Q: The target is the VapC45 PIN like domain-containing protein.

Target sequence: MTELRFFSDRSLGDHEVPKALRAAGWQVVSMRERYGSVTAQALADIDWIRDASGEGEVLLTGDKAIAKRPLEARAVVAATARVFALGRNQLTGTQKVQRLLDHEKAIFRRASTQAGPYVVSISERGLETLKLFS

Starting minibinder sequence: NISMKKYKEFLKNKSLKELLKILKAALKELKEFAKKDKNIAKMISVSISAIETALEAVKKSPNKIGKEDIKSLKKLIVMAMLAIEGIKEAQAKQ

Structure prediction before any mutation:
Amino acid sequence: MTELRFFSDRSLGDHEVPKALRAAGWQVVSMRERYGSVTAQALADIDWIRDASGEGEVLLTGDKAIAKRPLEARAVVAATARVFALGRNQLTGTQKVQRLLDHEKAIFRRASTQAGPYVVSISERGLETLKLFS
Amino acid sequence: NISMKKYKEFLKNKSLKELLKILKAALKELKEFAKKDKNIAKMISVSISAIETALEAVKKSPNKIGKEDIKSLKKLIVMAMLAIEGIKEAQAKQ
């Protein structure tokens, strides 16, 4: 499996992050590109987790709290989702890109070799699998 | 868009219990549409699955449902109501 497809959610922004990842060779669709601006704002996390995982996509989010919230954590389990999450704080779009690219090899290795469900947090130090609320 | 604002306003002050009742009713209606038309069933199957996932999560852990979960339930209801409206409008054009 050499061609992973990624879905980038609303919390990563509509423009800078998806565009930069594509320029670095990632196959990425953003939430706005898939659903349009109005629907993308209105969708629950449960909806796009189910939908994008059903398309075989690996999910990128800026919201690691997905692992702790009962509805979203259950959606990750039910969809067998592969989720990579940045922390919910203070990164600029440029910093989000850099964080993802700094760990590109680890992200691609994990996503291509490990079936979901999981939420993996990506910090400056590396990848950490989060406990999913049960 | 106008329907979305109307549905959001309708749901604004609903309790968790009221939101669940509304969501279950919407799910029942979506399932009835899916039984009658295989193309509709395929179109809304992800929405049905998302609603079922949410209902089961609340059932399993009702005392762990916070503000963000309430917001998610409201979003699911709005999308379900829009889907129902769209299906009814499409059928009315026949």
């Amino acid at each position: 499996m050499t061609e992973l497809r990624f879905f980038s959610d609303r919390s990563l922004g509509d423009h800078e992050v998806p565009k930069a990842l594509r320029a670095a060779g990632w196959q990425v669709v953003s939430m706005r590109e898939r659903y349009g601006s109005v629907t993308a704002q209105a969708l629950a996390d449960i909806d796009w987790i189910r939908d994008a995982s059903g398309e075989g996509e690996v999910l990128l989010t800026g919201d690691k709290a997905i692992a702790k919230r009962p509805l979203e954590a259950r959606a990750v389990v039910a969809a067998t989702a592969r989720v990579f999450a940045l922390g919910r704080n203070q990164l600029t779009g440029t910093q989000k890109v850099q964080r993802l690219l700094d760990h590109e090899k680890a992200i691609f290795r994990r996503a291509s070799t490990q079936a979901g469900p999981y939420v993996v947090s990506i910090s400056e130090r590396g990848l950490e699998t989060l406990k999913l609320f049960s | 868009n106008i329907s979305m604002k109307k549905y959001k306003e309708f749901l604004k002050n609903k309790s968790l219990k009221e939101l669940l009742k509304i969501l279950k009713a919407a799910l029942k209606e979506l399932k009835e549409f899916a039984k009658k038309d295989k193309n509709i069933a395929k179109m809304i199957s992800v929405s049905i699955s998302a609603i079922e996932t949410a209902l089961e999560a609340v059932k399993k852990s009702p005392n762990k449902i916070g503000k963000e979960d309430i917001k998610s339930l409201k979003k699911l209801i709005v999308m379900a109501m829009l889907a129902i409206e769209g299906i009814k409008e499409a059928q009315a054009k026949q």

A: All structures and outcomes here come from computation, not from experiment.

Q: The first trial is p.Ala57Asp. Binder Ala57, in helix 3, rests against target Leu71 and Arg74. What happens?

A: The replacement is predicted to destabilize the complex greatly, and no reliable binding pose emerges. Although Arg74 is positive, a charged group probably fits poorly beside the hydrophobic Leu71. The starting design remains the reference, meaning the best design so far, on which each trial is built.

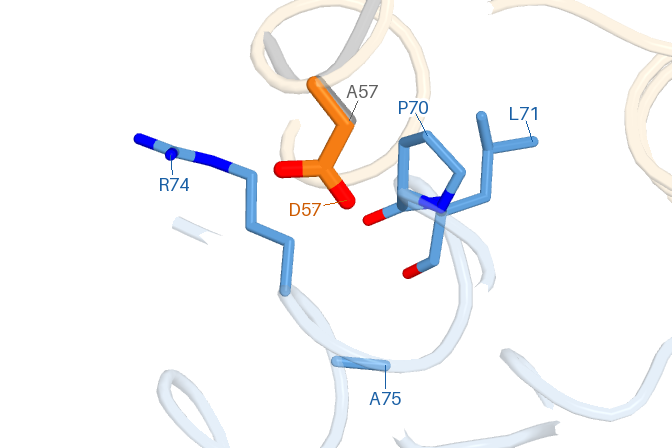
Close-up of p.Ala57Asp overlaid on the reference pose, with the old side chain gray, the new one orange, and target Pro70, Leu71, Arg74 and Ala75 blue. These views use one predicted model apiece and draw its polar contacts as dashes; the description keeps to bonds found in a majority of the models.

Q: What about p.Ala57Trp, at the same contact with target Leu71 and Arg74?

A: It comes out far behind in the prediction, with no dependable pose. Since both a charged and a bulky aromatic residue fare badly, the space probably suits something small and nonpolar.

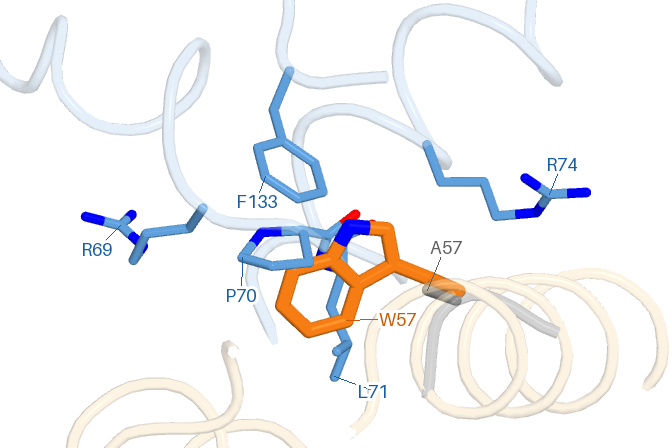
The p.Ala57Trp variant on the reference pose, near target Pro70, Leu71, Arg74 and Phe133.

Q: In helix 4, binder Leu76 touches target Ala44. How does p.Leu76Phe fare?

A: Computed binding goes down sharply, and the binder cannot be placed with confidence. Both side chains are hydrophobic, so shape may be the issue: a rigid ring may not fit where leucine does.

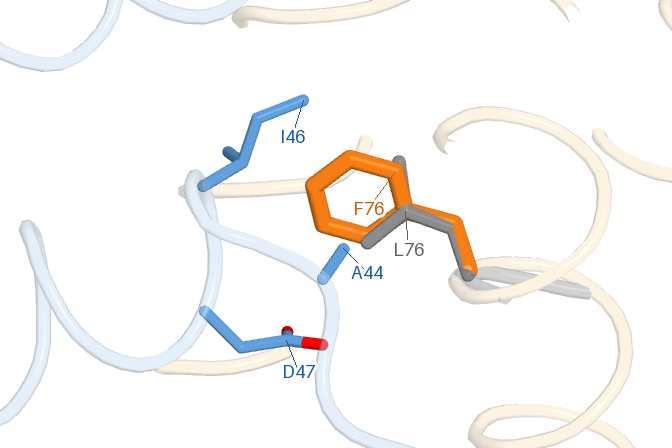
The p.Leu76Phe variant on the reference pose, beside target Ala44, Ile46 and Asp47.

Q: Binder Asp69, also in helix 4, contacts target Leu71 and lies near the similarly charged target Glu72. What does p.Asp69Gly do?

A: The calculation strongly disfavors it and gives no trustworthy pose. Any relief of repulsion may be outweighed by losing the side chain against Leu71, or by glycine loosening the helix.

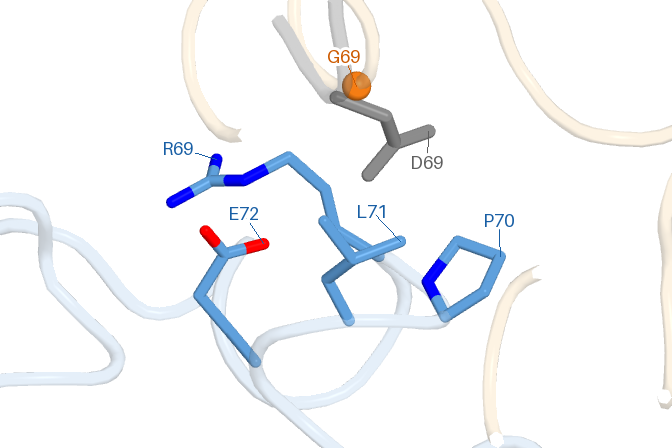
An overlay of p.Asp69Gly on the reference pose, with target Arg69, Pro70, Leu71 and Glu72.

Q: And p.Glu56Lys, where binder Glu56 in helix 3 lies against target Arg74?

A: This is predicted to be highly deleterious, leaving the binding geometry uncertain. Reversing the charge puts a positive group near the arginine, which plausibly repels it.

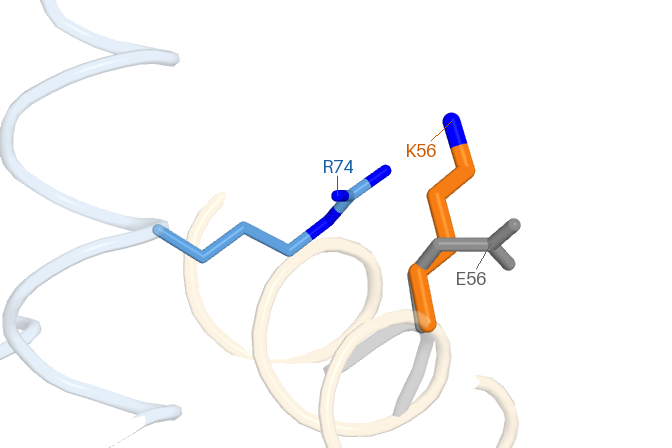
Close-up of p.Glu56Lys with target Arg74.

Q: The replacement p.Asp69Arg reverses the charge of the binder residue next to target Leu71 and Glu72. What is the result?

A: Computed binding falls steeply, with no convincing pose. Arginine could in principle pair with Glu72, but it may be too long for this spot, or be repelled by nearby target Arg69.

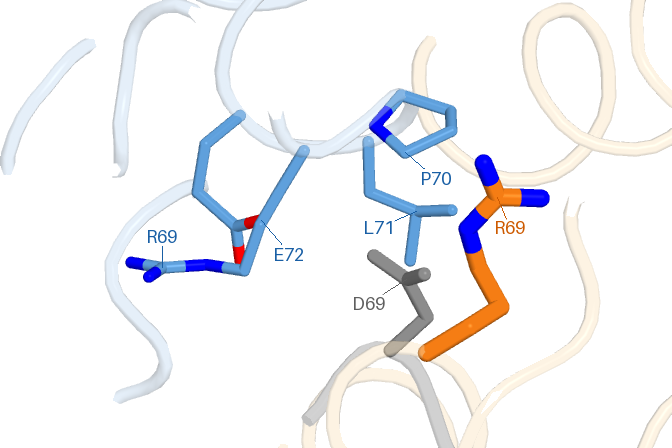
An overlay of p.Asp69Arg on the reference pose, with target Arg69, Pro70, Leu71 and Glu72.

Q: Binder Glu68, in helix 4, leans on target Arg69. How does p.Glu68Leu compare?

A: It is predicted to destabilize the complex severely, and the new contacts cannot be assigned. Leucine could still offer a surface to the arginine, so the negative charge or polarity of glutamate may be what matters.

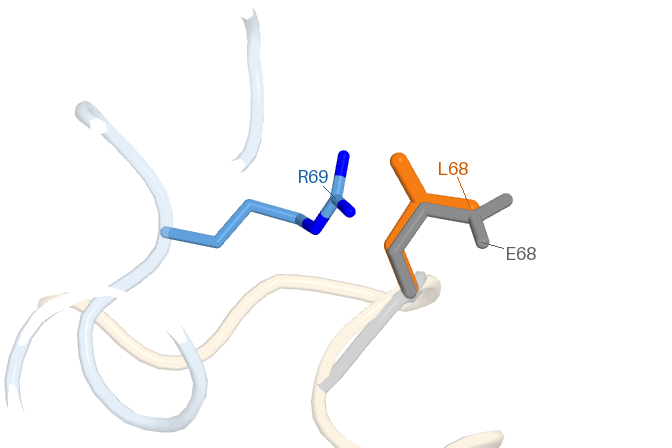
The p.Glu68Leu variant on the reference pose, beside target Arg69.

Q: Binder Ala50, in helix 3, sits against target Ile46 and Asp47. What comes of p.Ala50Ser?

A: Computed binding goes up greatly, and this design becomes the reference. Ser50 forms a hydrogen bond with target Asp47. The likely advantage is a hydroxyl that gives the acidic residue a partner while adding very little bulk.

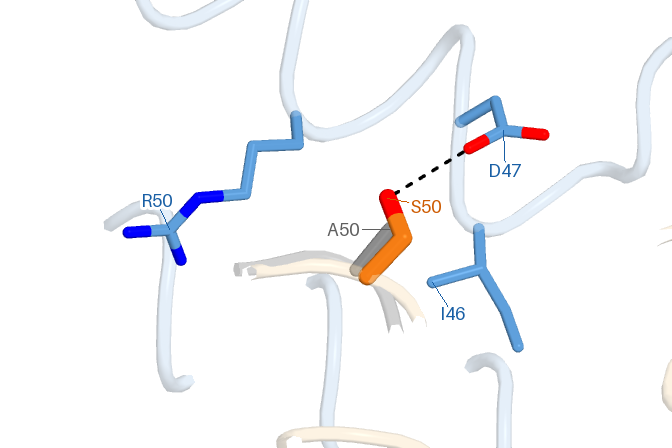
Close-up of p.Ala50Ser with target Ile46, Asp47 and Arg50.

Q: One helical turn along, binder Thr53 touches target Arg74 and Ala75. What does p.Thr53Trp do?

A: It comes out far behind the new reference in the prediction. The tryptophan keeps both contacts and also reaches target Arg50 and Ala78, so the contacts alone do not explain the loss. Its bulk may keep the neighboring surfaces from settling together.

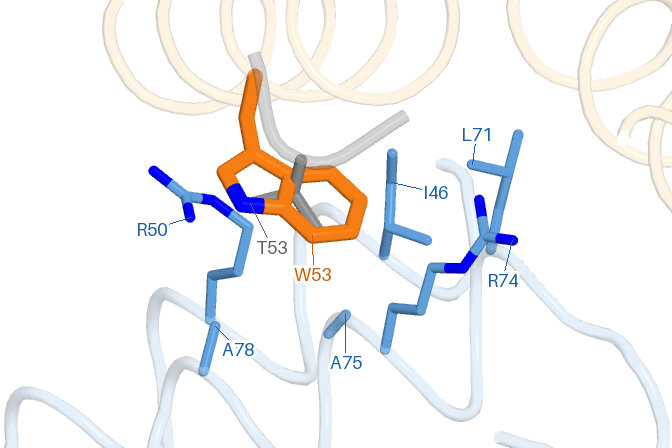
Close-up of p.Thr53Trp among target Arg50, Arg74, Ala75 and Ala78.

Q: With Ser50 in the binder, Asp69 still lies by target Leu71 and Glu72. How does p.Asp69Gly fare in this setting?

A: Once more it is strongly disfavored by the calculation, with no reliable pose. The serine's hydrogen bond apparently cannot make up for what Asp69 provides.

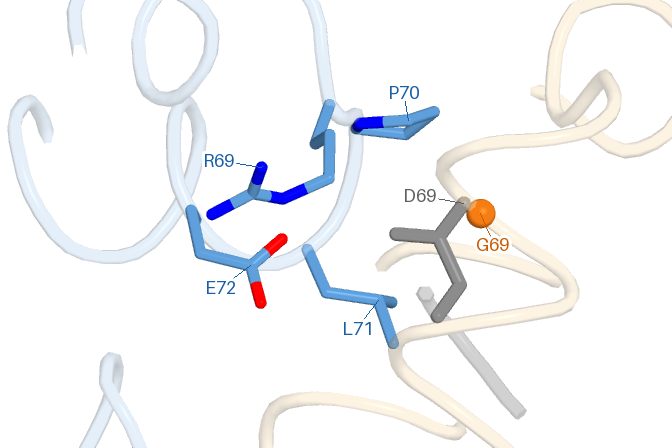
Close-up of p.Asp69Gly with target Arg69, Pro70, Leu71 and Glu72.

Q: Binder Met43, in helix 3, has no consistent contact with the target. What about p.Met43Ser?

A: The replacement is predicted to be very deleterious, and the binder's placement becomes uncertain. Interface contacts offer no explanation. Methionine may support the binder's own fold in a way that a small polar residue cannot.

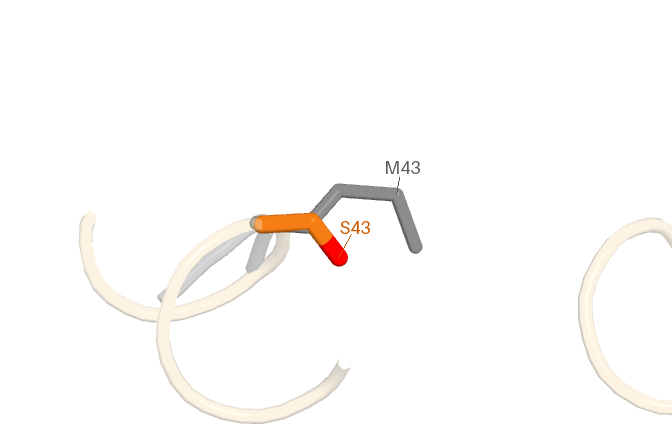
Close-up of p.Met43Ser, with no target residue near enough to be drawn.

Q: In the current reference, binder Glu56 both lies against target Arg74 and forms a salt bridge with it. What follows from p.Glu56Gly?

A: Computed binding drops a long way, and no clear pose remains. Glycine can supply neither interaction and may also weaken the helix. Together with the lysine result, this suggests that an acidic side chain suits Arg74.

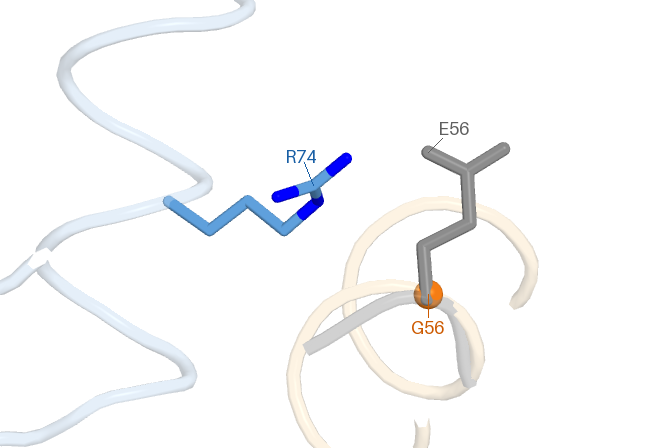
The p.Glu56Gly variant on the reference pose, beside target Arg74.

Q: How does p.Asp69Ser do, at the binder position facing target Leu71 and Glu72?

A: It too is heavily disfavored by the calculation, without a credible pose. Glycine, arginine and serine all trail aspartate despite its acidic neighbor. Its fit against Leu71 may matter, or it may steady the start of helix 4, where negative charge is often helpful.

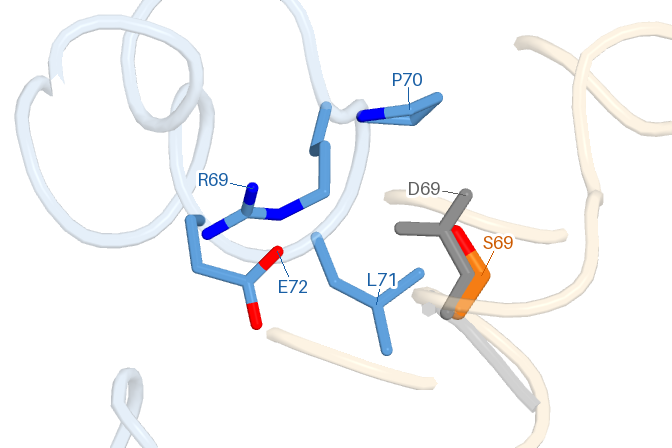
An overlay of p.Asp69Ser on the reference pose, with target Arg69, Pro70, Leu71 and Glu72.

Q: Binder Val46, in helix 3, contacts target Asp51. What is the effect of p.Val46Asn?

A: A large destabilization of the complex is predicted, with no well-defined pose. A polar side chain near Asp51 is apparently not enough. The amide may lack the geometry to form hydrogen bonds there.

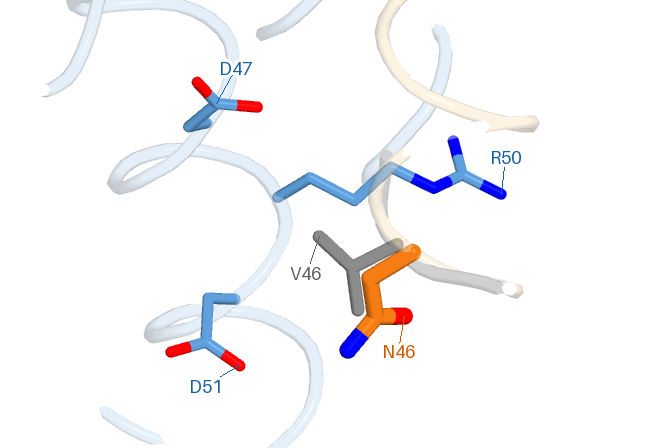
The p.Val46Asn variant on the reference pose, near target Asp47, Arg50 and Asp51.

Q: Its neighbor, binder Ser47, makes no lasting target contact. What does p.Ser47Arg bring?

A: It is predicted to be beneficial and joins Ser50 in the reference. Binder Arg47 forms a salt bridge with target Asp47. The long, positive side chain probably spans a gap that serine could not.

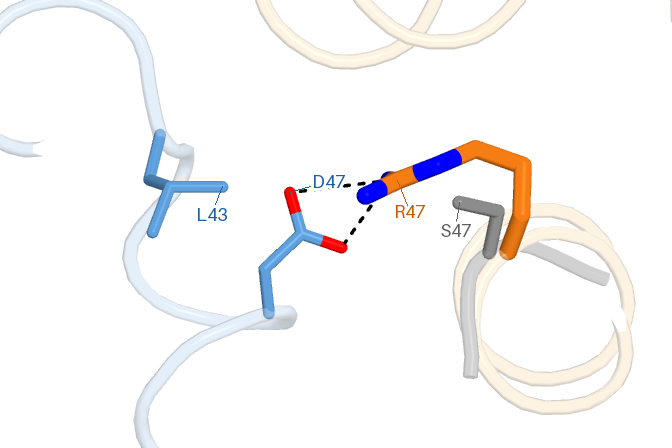
Close-up of p.Ser47Arg with target Leu43 and Asp47.

Q: In this reference, binder Val46 only grazes target Arg50 and Asp51. How does p.Val46Gly turn out?

A: It comes out ahead in the prediction and is carried forward as the reference. The backbone of Gly46 forms a hydrogen bond with target Arg50. Binder Ser50 also gains a hydrogen bond to that arginine, while binder Ser49 loses its contact with it. Removing the side chain probably lets the arginine approach the backbone, room that asparagine would not have offered.

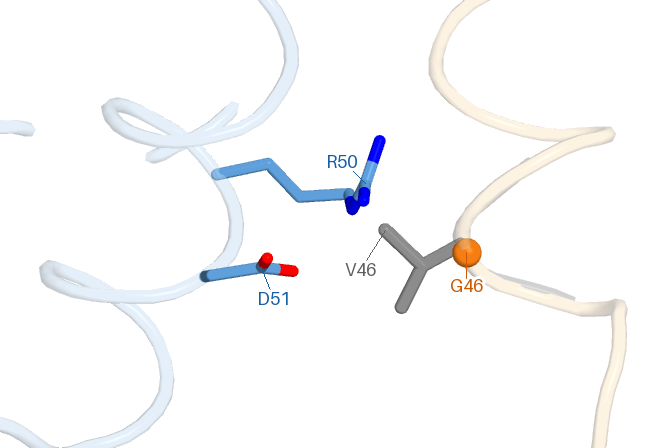
Close-up of p.Val46Gly with target Arg50 and Asp51.

Q: Binder Ser50 now has hydrogen bonds to target Asp47 and Arg50. What happens with p.Ser50Ala?

A: Computed binding goes down sharply, so the serine stays. Alanine only brushes target Ile46 and Asp47. The hydrogen bond from binder Gly46 to target Arg50 also disappears, as does a contact between binder Thr53 and target Ile46. The hydroxyl therefore seems to help hold this whole stretch of helix 3 in place.

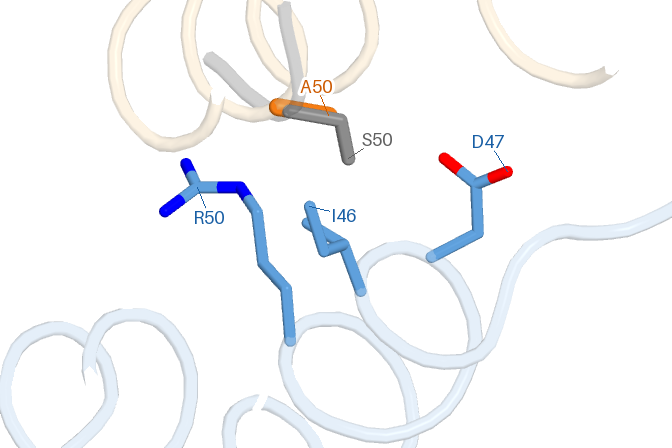
Close-up of p.Ser50Ala with target Ile46, Asp47 and Arg50.

Q: Which design is best overall?

A: The one carrying p.Val46Gly/p.Ser47Arg/p.Ala50Ser. It comes out far ahead of the starting design in the prediction, and its interface is modelled with confidence.

Final sequence: NISMKKYKEFLKNKSLKELLKILKAALKELKEFAKKDKNIAKMISGRISSIETALEAVKKSPNKIGKEDIKSLKKLIVMAMLAIEGIKEAQAKQ

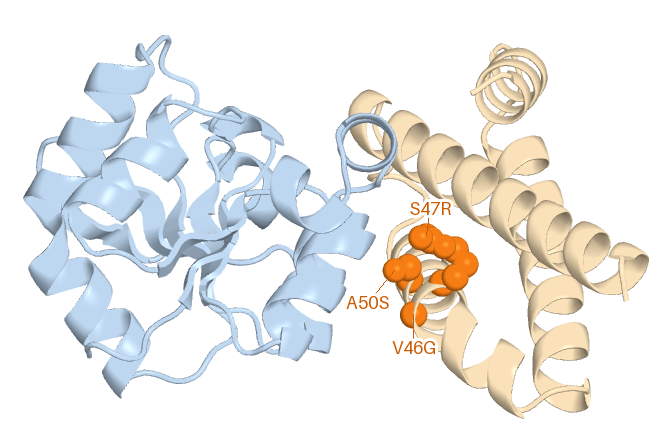
The whole final complex, with the target pale blue, the binder pale orange, and p.Val46Gly/p.Ser47Arg/p.Ala50Ser as orange spheres.

Q: What does this target want from a binder?

A: The predictions favor well-placed polar partners for target Asp47 and Arg50. On binder helix 3, that means above all a small hydroxyl side chain at position 50, whose addition and removal both have large effects. A long positive residue at 47 adds a salt bridge, and with those two present, glycine at 46 offers its backbone to target Arg50.

Around target Leu71 and Arg74, they favor keeping the binder's small Ala57, compact Thr53, and acidic Glu56 and Asp69. They also prefer the binder's acidic Glu68 beside target Arg69 and its aliphatic Leu76 on target Ala44. Other modelled contacts, including binder Ala54 and Leu73 on target Leu71, binder Met79 on target Leu43, and the hydrogen bond from binder Ser72 to target Glu72, remain untested.

On the binder, the predictions argue against aromatic bulk at 53, 57 or 76, aspartate at 57, asparagine at 46, and giving up the acids at 56, 68 or 69. They also favor keeping Met43, even though it has no steady partner on the target.